A helical surface that mixes charged, polar and greasy side chains poses a chemical problem: a binder must cover the nonpolar parts while compensating the polar groups for the water they lose. Here that surface belongs to a WXG100 family type VII secretion target from Streptomyces, and the binder is an antibody Fv. All structures and binding outcomes below are computed, not measured.

Target sequence: MPGLTRSEESATRNGISSTEEAFSNIQVCRQDVENTKMNLGNSYGGSDGKKYQELLQQWDDQAEVISKNLNDVISTLNETLRQNNLTQGSQQEAVDQEFSQAQSIFDSLRG

Starting design: VH: EVTLKESGPALVKPTQTLTLTCTFSGFSLSQKRMAVGWIRQPPGKALEWLANIDKDDEKSYNPSLKNRLTISKDTSKNQVVLTMTNMDPVDTATYYCARKYGDRYDVWGQGTMVTVSS VL: DIQMTQSPSSLSASVGDRVTITCLASEDVYLELAWYQQKPGKAPKLLIYAARILQSGVPSRFSGSGSGTDYTLTISSLQPEDFATYYCQQGDKTPYTFGGGTKVEIK

Here is the predicted structure of the unmutated complex.
Amino acid sequence: MPGLTRSEESATRNGISSTEEAFSNIQVCRQDVENTKMNLGNSYGGSDGKKYQELLQQWDDQAEVISKNLNDVISTLNETLRQNNLTQGSQQEAVDQEFSQAQSIFDSLRG
Amino acid sequence: EVTLKESGPALVKPTQTLTLTCTFSGFSLSQKRMAVGWIRQPPGKALEWLANIDKDDEKSYNPSLKNRLTISKDTSKNQVVLTMTNMDPVDTATYYCARKYGDRYDVWGQGTMVTVSS
Amino acid sequence: DIQMTQSPSSLSASVGDRVTITCLASEDVYLELAWYQQKPGKAPKLLIYAARILQSGVPSRFSGSGSGTDYTLTISSLQPEDFATYYCQQGDKTPYTFGGGTKVEIK
Repeated sequence: MPGLTRSEESATRNGISSTEEAFSNIQVCRQDVENTKMNLGNSYGGSDGKKYQELLQQWDDQAEVISKNLNDVISTLNETLRQNNLTQGSQQEAVDQEFSQAQSIFDSLRG
Repeated sequence: EVTLKESGPALVKPTQTLTLTCTFSGFSLSQKRMAVGWIRQPPGKALEWLANIDKDDEKSYNPSLKNRLTISKDTSKNQVVLTMTNMDPVDTATYYCARKYGDRYDVWGQGTMVTVSS
Repeated sequence: DIQMTQSPSSLSASVGDRVTITCLASEDVYLELAWYQQKPGKAPKLLIYAARILQSGVPSRFSGSGSGTDYTLTISSLQPEDFATYYCQQGDKTPYTFGGGTKVEIK
């Protein structure tokens, strides 16, 4: 049973590494957002402070979804390496899609 | 600012039921990604995860102990309660409660030593 | 259950040494790995989360690396206050298992 070629295996490993980096970067950003939420709770008691905390919570809700999707992609790519599957197209699309969503989250923090 | 403290008996006889209370401040279990878990450590041995409860009252238990463990919460009092039935001398350990934030236990109580002996 | 195997179980090192502790998971934990330090008579303290991210207030001589099933905690220049037992824990799926611990003794 033929396994992945060297080129396909290398692309899969690069996809795993990039996705793991995106996952890690999101977790760092989530901690920064959580610290900001806590600071707003300590410093602001009015409706403006609560509105900002709600917006930051909504952002973290999306970051959580992306983090879970990145983990699913990592799991799928690792299973591909274990099974030595030859096809990369649909898995690469999933990696590209989740990577694009992760970049959008980073861009919103830079805003 | 975030603290947790365990309370309960220091000595329990075999077959008795242990009830431990975790009282915490500086966060609420109504917040997303927040949970409270229980971890124990027999003297000189490794940490053993016991149970976890989150804001949605979703509970999880160590499968090796699940028929003996019950976890519950009172969000208005900032308390989580662990009950463990049919205690045995092998259950002698320090019991910790800890806040789980996302994928990690980032703040721990001091722990309470529970000795099980006749 | 995901088994977490730490090595070594104990080590002795001098101040200034580079110390490496490894944690092997029985299956992928996908960067959901934490490292804790525990000093005698004290509760564990979180050092590293998400395999690679330093907890706030933890000295930069601590670092985490690895992915998949193989993870490493490194202390780049051991200090006297680093005498402790170190534990890894996976946070991927219940039960959230801990490694057996690595006791670091300073000479």

Residues are numbered sequentially along each chain, not by an antibody convention. Each design is compared with the baseline, the best design so far, which at first is the starting design.

True or false: with light-chain E32W, the antibody is no longer predicted to bind as well as the baseline.

Result: True, it is predicted to bind less well. Light-chain Glu32, in CDR-L1, hydrogen-bonds to target Asn71. Tryptophan replaces its carboxylate with a bulky ring, and the complex cannot be modelled reliably, so the cause of the loss is uncertain. The baseline stands.

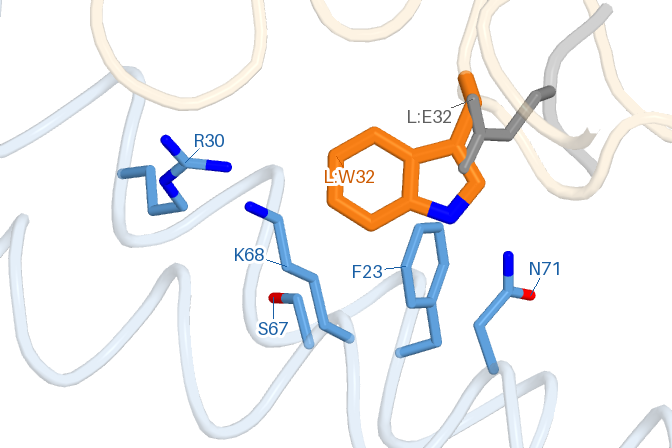
Light-chain E32W, with the old side chain in gray, the new one in orange, and target residues including Phe23, Arg30 and Asn71 in blue. Here and below, any dashes link polar atoms that lie close in one sampled model; some don't hold up in repeat predictions, and the text doesn't count them.

Could heavy-chain R33Y/light-chain R52K cost the antibody some of its grip?

Result: Yes, the predicted grip loosens. Heavy-chain Arg33, in CDR-H1, forms a salt bridge with target Glu64 and lies against target Arg30 despite their like charges. Light-chain Arg52, in CDR-L2, pairs with target Glu20. The variant has no dependable structure, and neither substitution can be blamed alone. Both are dropped.

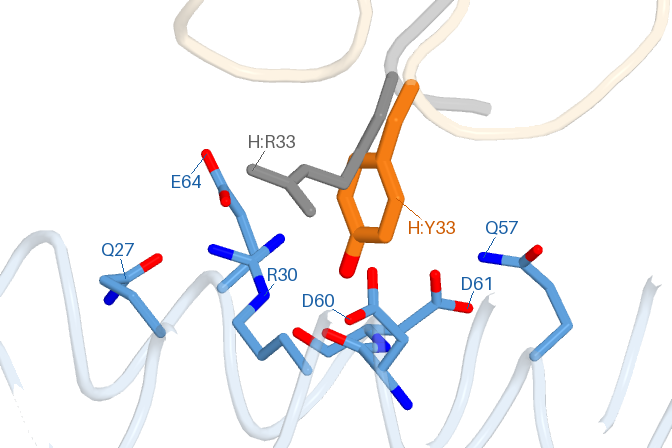
Heavy-chain R33Y laid onto the baseline pose, near target Arg30, Asp60 and Glu64.

Characterise the binding outcome of heavy-chain R33Y/light-chain L31G.

Result: Predicted binding is impaired. The charge that pairs with target Glu64 is again removed, along with the CDR-L1 side chain of light-chain Leu31, which rests on target Glu20 and Phe23. Either loss could matter, but the variant's placement is too uncertain to say. Neither is kept.

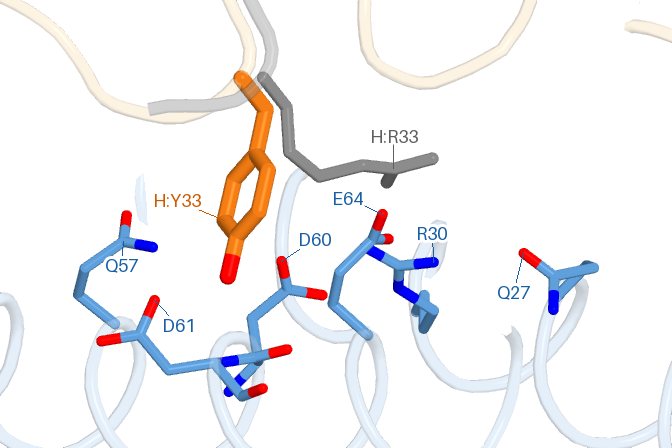
Heavy-chain R33Y overlaid on the baseline pose, with target Gln27, Arg30 and Glu64.

Suppose someone swaps in light-chain I53L. Is that an upgrade for binding?

Result: No, a predicted downgrade. Light-chain Ile53, in CDR-L2, nestles against target Ser24, Gln27 and Val28. Leucine is the same size and similarly greasy but branches farther from the backbone. Shape may therefore matter here, although no reliable model of the variant confirms it. Isoleucine stays.

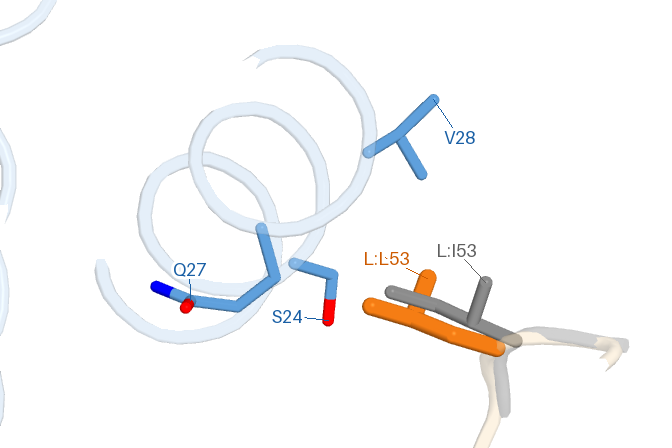
Light-chain I53L laid onto the baseline pose, beside target Ser24, Gln27 and Val28.

Does light-chain I53R undermine what the baseline already does well?

Result: Yes, it undermines predicted binding. A long, charged side chain replaces the compact hydrocarbon that meets target Ser24, Gln27 and Val28. Its own contacts cannot be assigned, but arginine is plausibly a poor partner for a patch that includes valine. The baseline is unchanged.

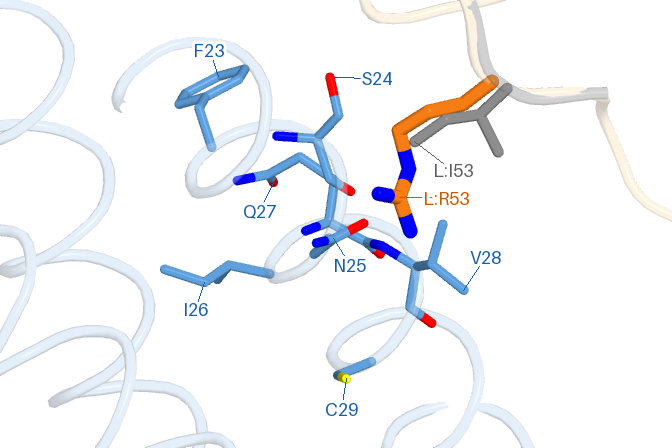
Light-chain I53R overlaid on the baseline pose, along the target stretch from Phe23 to Cys29.

True or false: with light-chain R52S, predicted binding falls short of the baseline.

Result: True, the design is expected to bind less well. Serine is short and neutral, so it offers neither the reach nor the charge that light-chain Arg52 brings to target Glu20. Without a trustworthy structure, those effects cannot be separated. The substitution is set aside.

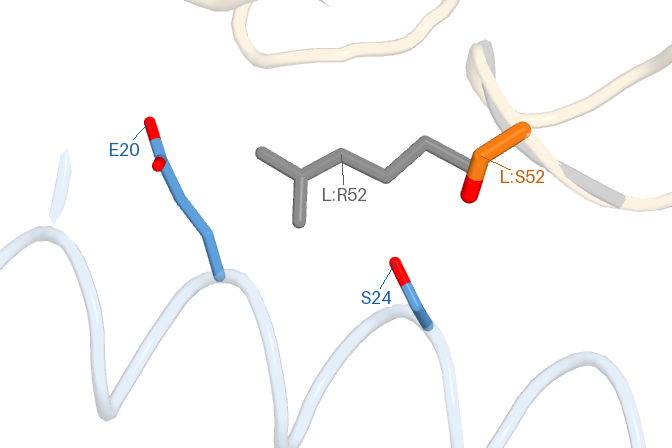
Light-chain R52S laid onto the baseline pose, near target Glu20 and Ser24.

Could heavy-chain R33H weaken the antibody's hold on the target?

Result: Yes, the modelled hold weakens. Histidine, shorter and mostly neutral, should ease the repulsion from target Arg30 but give up the salt bridge to target Glu64. This suggests that heavy-chain Arg33 contributes more than its awkward neighbour costs, though the variant's geometry is unresolved. Arginine remains.

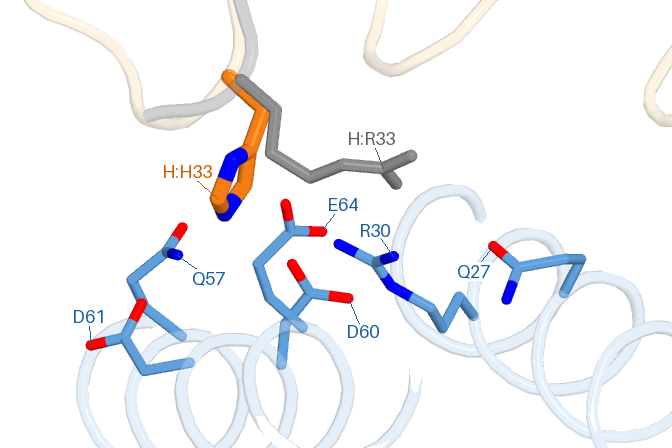
Heavy-chain R33H overlaid on the baseline pose, near target Arg30, Asp60, Asp61 and Glu64.

Characterise the binding outcome of heavy-chain G102W.

Result: Predicted binding improves. Heavy-chain Gly102, in CDR-H3, makes no lasting contact, whereas tryptophan lies across target Arg30, Gln31 and Glu34. These polar residues have hydrocarbon stems, which a broad ring is probably well suited to cover.

The antibody also shifts on the target, so the gain may not be wholly local. Light-chain Asp28 gains a hydrogen bond to target Ser75, and light-chain Arg52 settles against target Glu20 and Ser24. Packing is lost between heavy-chain Tyr101 and target Glu34, and between light-chain Leu31 and target Glu20. This design becomes the baseline.

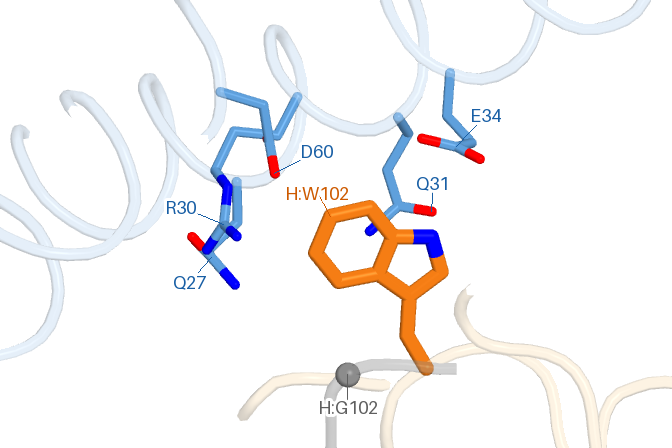
Heavy-chain G102W, with target Arg30, Gln31 and Glu34 among the residues drawn.

Suppose someone swaps in light-chain Y30K/E32W. Is that an upgrade?

Result: Yes, a computed upgrade. In the shifted baseline, light-chain Tyr30 only grazes target Asn71 and Ser75, and light-chain Glu32 has no consistent partner. The new lysine lies against target Asn71 and forms a backbone hydrogen bond with it, while the tryptophan covers target Phe23 and Gln27.

E32W alone scores below the starting design, but here the glutamate has no hydrogen bond to lose. The altered pose, the accompanying lysine or both may explain the difference, so neither substitution gets sole credit. Both are carried forward.

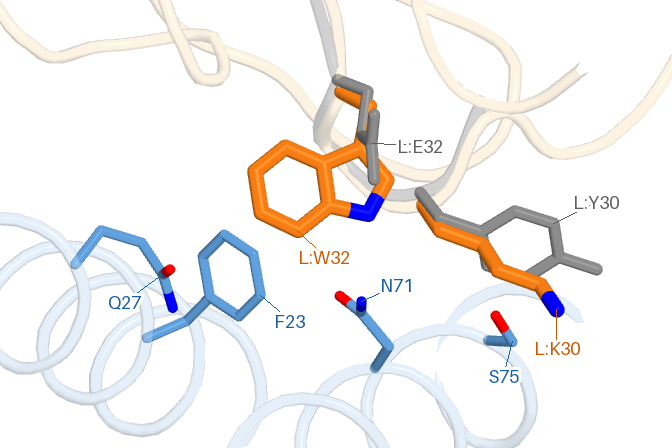
Light-chain Y30K/E32W, with target Phe23, Gln27, Asn71 and Ser75.

Does light-chain I53V undermine the baseline's fit to the target?

Result: Yes, predicted binding suffers. Valine, a carbon smaller, still reaches target Val28 but loses target Ser24. Target Gln31 also loses its contacts with heavy-chain Trp102 and light-chain Tyr49. New salt bridges from heavy-chain Lys32 and Arg33 to target Asp61, and packing of light-chain Ala50 against target Gln27, apparently do not compensate. Isoleucine is retained.

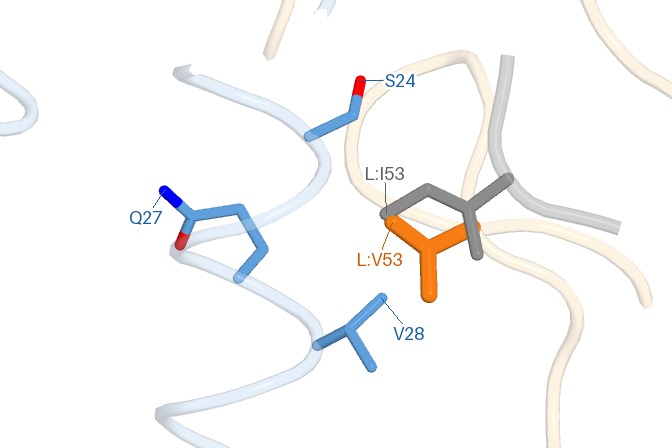
Light-chain I53V, beside target Ser24, Gln27 and Val28.

True or false: with light-chain L31R/R52Y, the antibody no longer matches the baseline in predicted binding.

Result: True, it is predicted to bind far less well. In the baseline, light-chain Leu31 touches target Phe23, while light-chain Arg52 lies along target Glu20 and Ser24 and pairs with the glutamate's charge. The substitutions add charge at a nonpolar contact and remove it from an ionic one. No credible pose emerges, and their shares of the loss are unknown. Both are discarded.

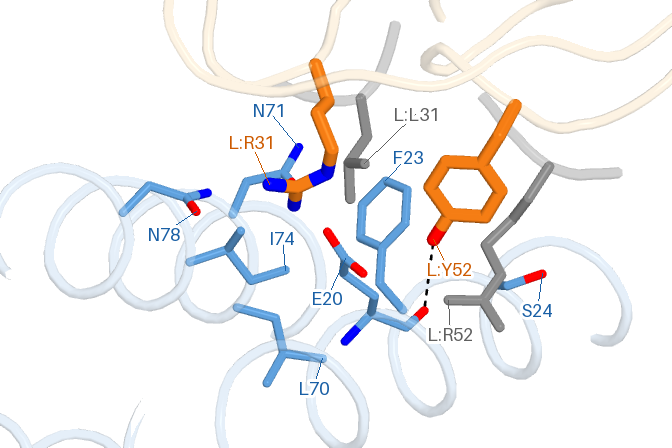
Light-chain L31R/R52Y, with target residues including Glu20, Phe23, Ser24 and Ile74.

Could heavy-chain K32Y cost the antibody some grip?

Result: No, the predicted grip stays about the same. Heavy-chain Lys32, in CDR-H1, hydrogen-bonds to target Gln57 but sits near the like charge of target Lys37. Tyrosine gives up both relationships and leans on target Glu34, in what looks like an even trade. The baseline keeps lysine.

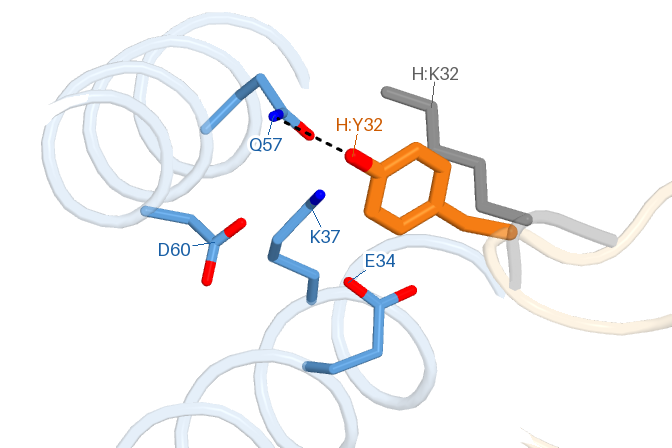
Heavy-chain K32Y, with target Glu34, Lys37, Gln57 and Asp60.

Characterise the binding outcome of light-chain L31I.

Result: Predicted binding is severely impaired. Light-chain Leu31 rests against target Phe23, and with isoleucine the antibody cannot be placed with confidence. Branching next to the backbone might spoil that fit or disturb CDR-L1, but there are no contacts to test either idea. Leucine stays.

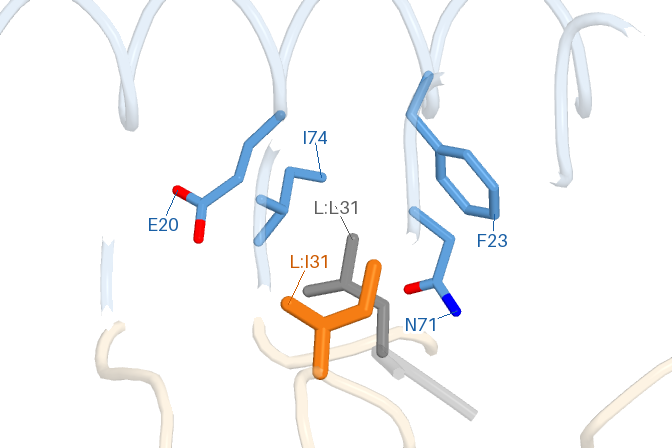
Light-chain L31I, with target Glu20, Phe23, Asn71 and Ile74.

Suppose someone swaps in light-chain D28S. Does that count as an upgrade?

Result: No, a modelled downgrade. Light-chain Asp28, in CDR-L1, hydrogen-bonds to target Ser75, while serine finds no stable partner, perhaps because it is shorter and a weaker acceptor. Light-chain Tyr49 also loses its packing against target Gln31. Aspartate is kept.

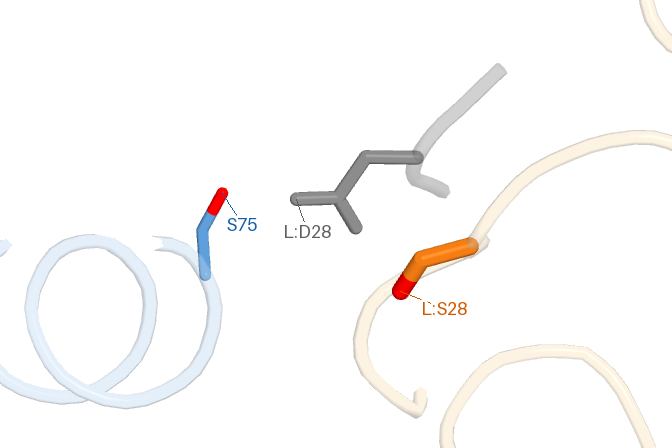
Light-chain D28S, with target Ser75.

Does light-chain R52H undermine what the baseline does well?

Result: No, it builds on it, with better predicted binding. Histidine stays against target Glu20 but gives up arginine's salt bridge and its contact with target Ser24. Elsewhere, heavy-chain Tyr101 gains a hydrogen bond to target Asn35, and light-chain Ile53 regains target Gln27.

The salt bridge thus appears dispensable in this setting. A compact ring may supply packing that serine cannot while letting its neighbours settle. This design becomes the baseline.

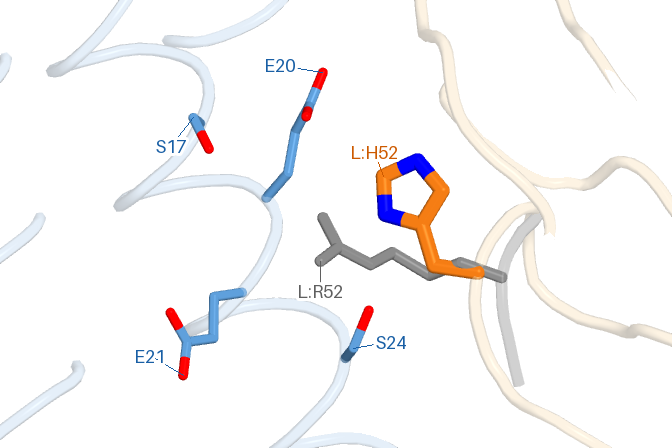
Light-chain R52H, with target Ser17, Glu20, Glu21 and Ser24.

True or false: with light-chain I53V, now beside His52 of the same chain, predicted binding falls below the baseline.

Result: True, and the predicted loss is large. Isoleucine spans target Ser24, Gln27 and Val28, whereas valine lets go of Gln27. In both backgrounds the smaller residue covers less of this helix, although that alone does not explain why the penalty is greater here. Isoleucine remains.

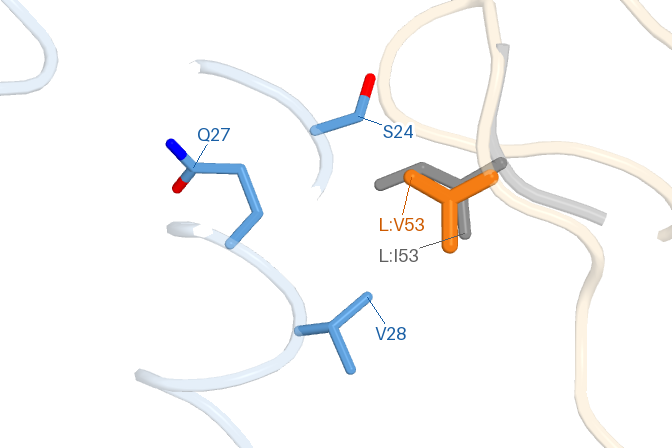
Light-chain I53V, shown with target Ser24, Gln27 and Val28.

Could heavy-chain W102D/light-chain H52R loosen the antibody's grip?

Result: Yes, the computed grip loosens. Aspartate only brushes target Arg30, where tryptophan covers target Arg30, Gln31 and Glu34. The restored arginine recovers its salt bridge to target Glu20 and its contact with target Ser24.

Heavy-chain Lys32 leaves target Gln57 and Lys37 for a salt bridge with target Asp61. Heavy-chain Tyr101 replaces heavy-chain Arg33 against target Glu34, and light-chain Lys30 gains packing with target Asn71. Losing the tryptophan probably hurts, but H52R also reverses a favourable substitution, so the blame cannot be divided. Neither is kept.

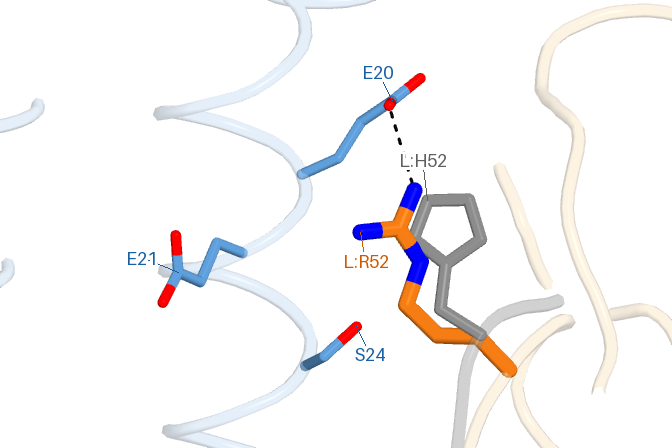
Light-chain H52R, with target Glu20, Glu21 and Ser24.

The best design overall carries heavy-chain G102W and light-chain Y30K/E32W/R52H. It is predicted to bind far better than the starting design, and its interface is modelled with confidence.

Final design: VH: EVTLKESGPALVKPTQTLTLTCTFSGFSLSQKRMAVGWIRQPPGKALEWLANIDKDDEKSYNPSLKNRLTISKDTSKNQVVLTMTNMDPVDTATYYCARKYWDRYDVWGQGTMVTVSS VL: DIQMTQSPSSLSASVGDRVTITCLASEDVKLWLAWYQQKPGKAPKLLIYAAHILQSGVPSRFSGSGSGTDYTLTISSLQPEDFATYYCQQGDKTPYTFGGGTKVEIK

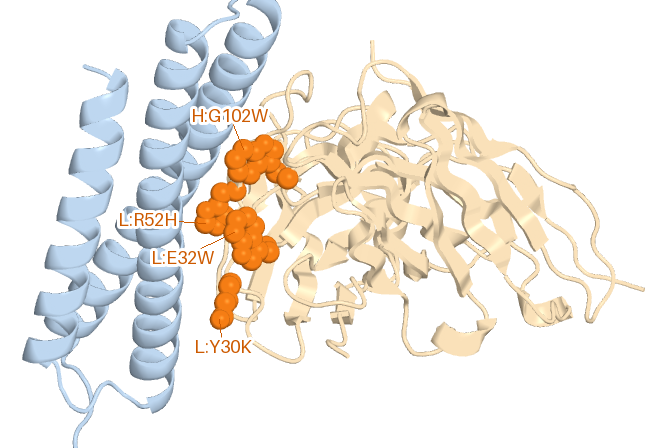
The whole final complex, with the target in pale blue, the antibody in pale orange and the side chains that differ from the start as orange spheres.

Against this target, the predictions favour closely fitted packing along the helical stretch from Glu20 to Asn35. They prefer a broad aromatic side chain at heavy-chain position 102, over target Arg30, Gln31 and Glu34. On the light chain they prefer Leu31 against target Phe23, Ile53 across target Ser24, Gln27 and Val28, and a compact His52 against target Glu20. Light-chain Lys30 and Trp32, which meet target Asn71 and Phe23 respectively, are supported only as a pair and with heavy-chain Trp102 present.

Polar contacts surround this packing. The predictions favour keeping light-chain Asp28 as an acceptor for target Ser75, and the positive heavy-chain Arg33, which in the final design pairs with target Asp60. Other modelled hydrogen bonds are untested by substitution: heavy-chain Tyr101 to target Asn35, heavy-chain Arg104 and light-chain Tyr49 to target Gln31, and light-chain Ser67 to target Glu20 and Asn78. Heavy-chain position 32 accepts lysine or tyrosine about equally.

The predictions argue against shrinking, charging or rebranching light-chain Ile53, and against replacing light-chain Leu31 even with its isomer. They also caution against choosing a residue for its salt bridge alone, since designs that gain one can still lose predicted binding when packing elsewhere slips.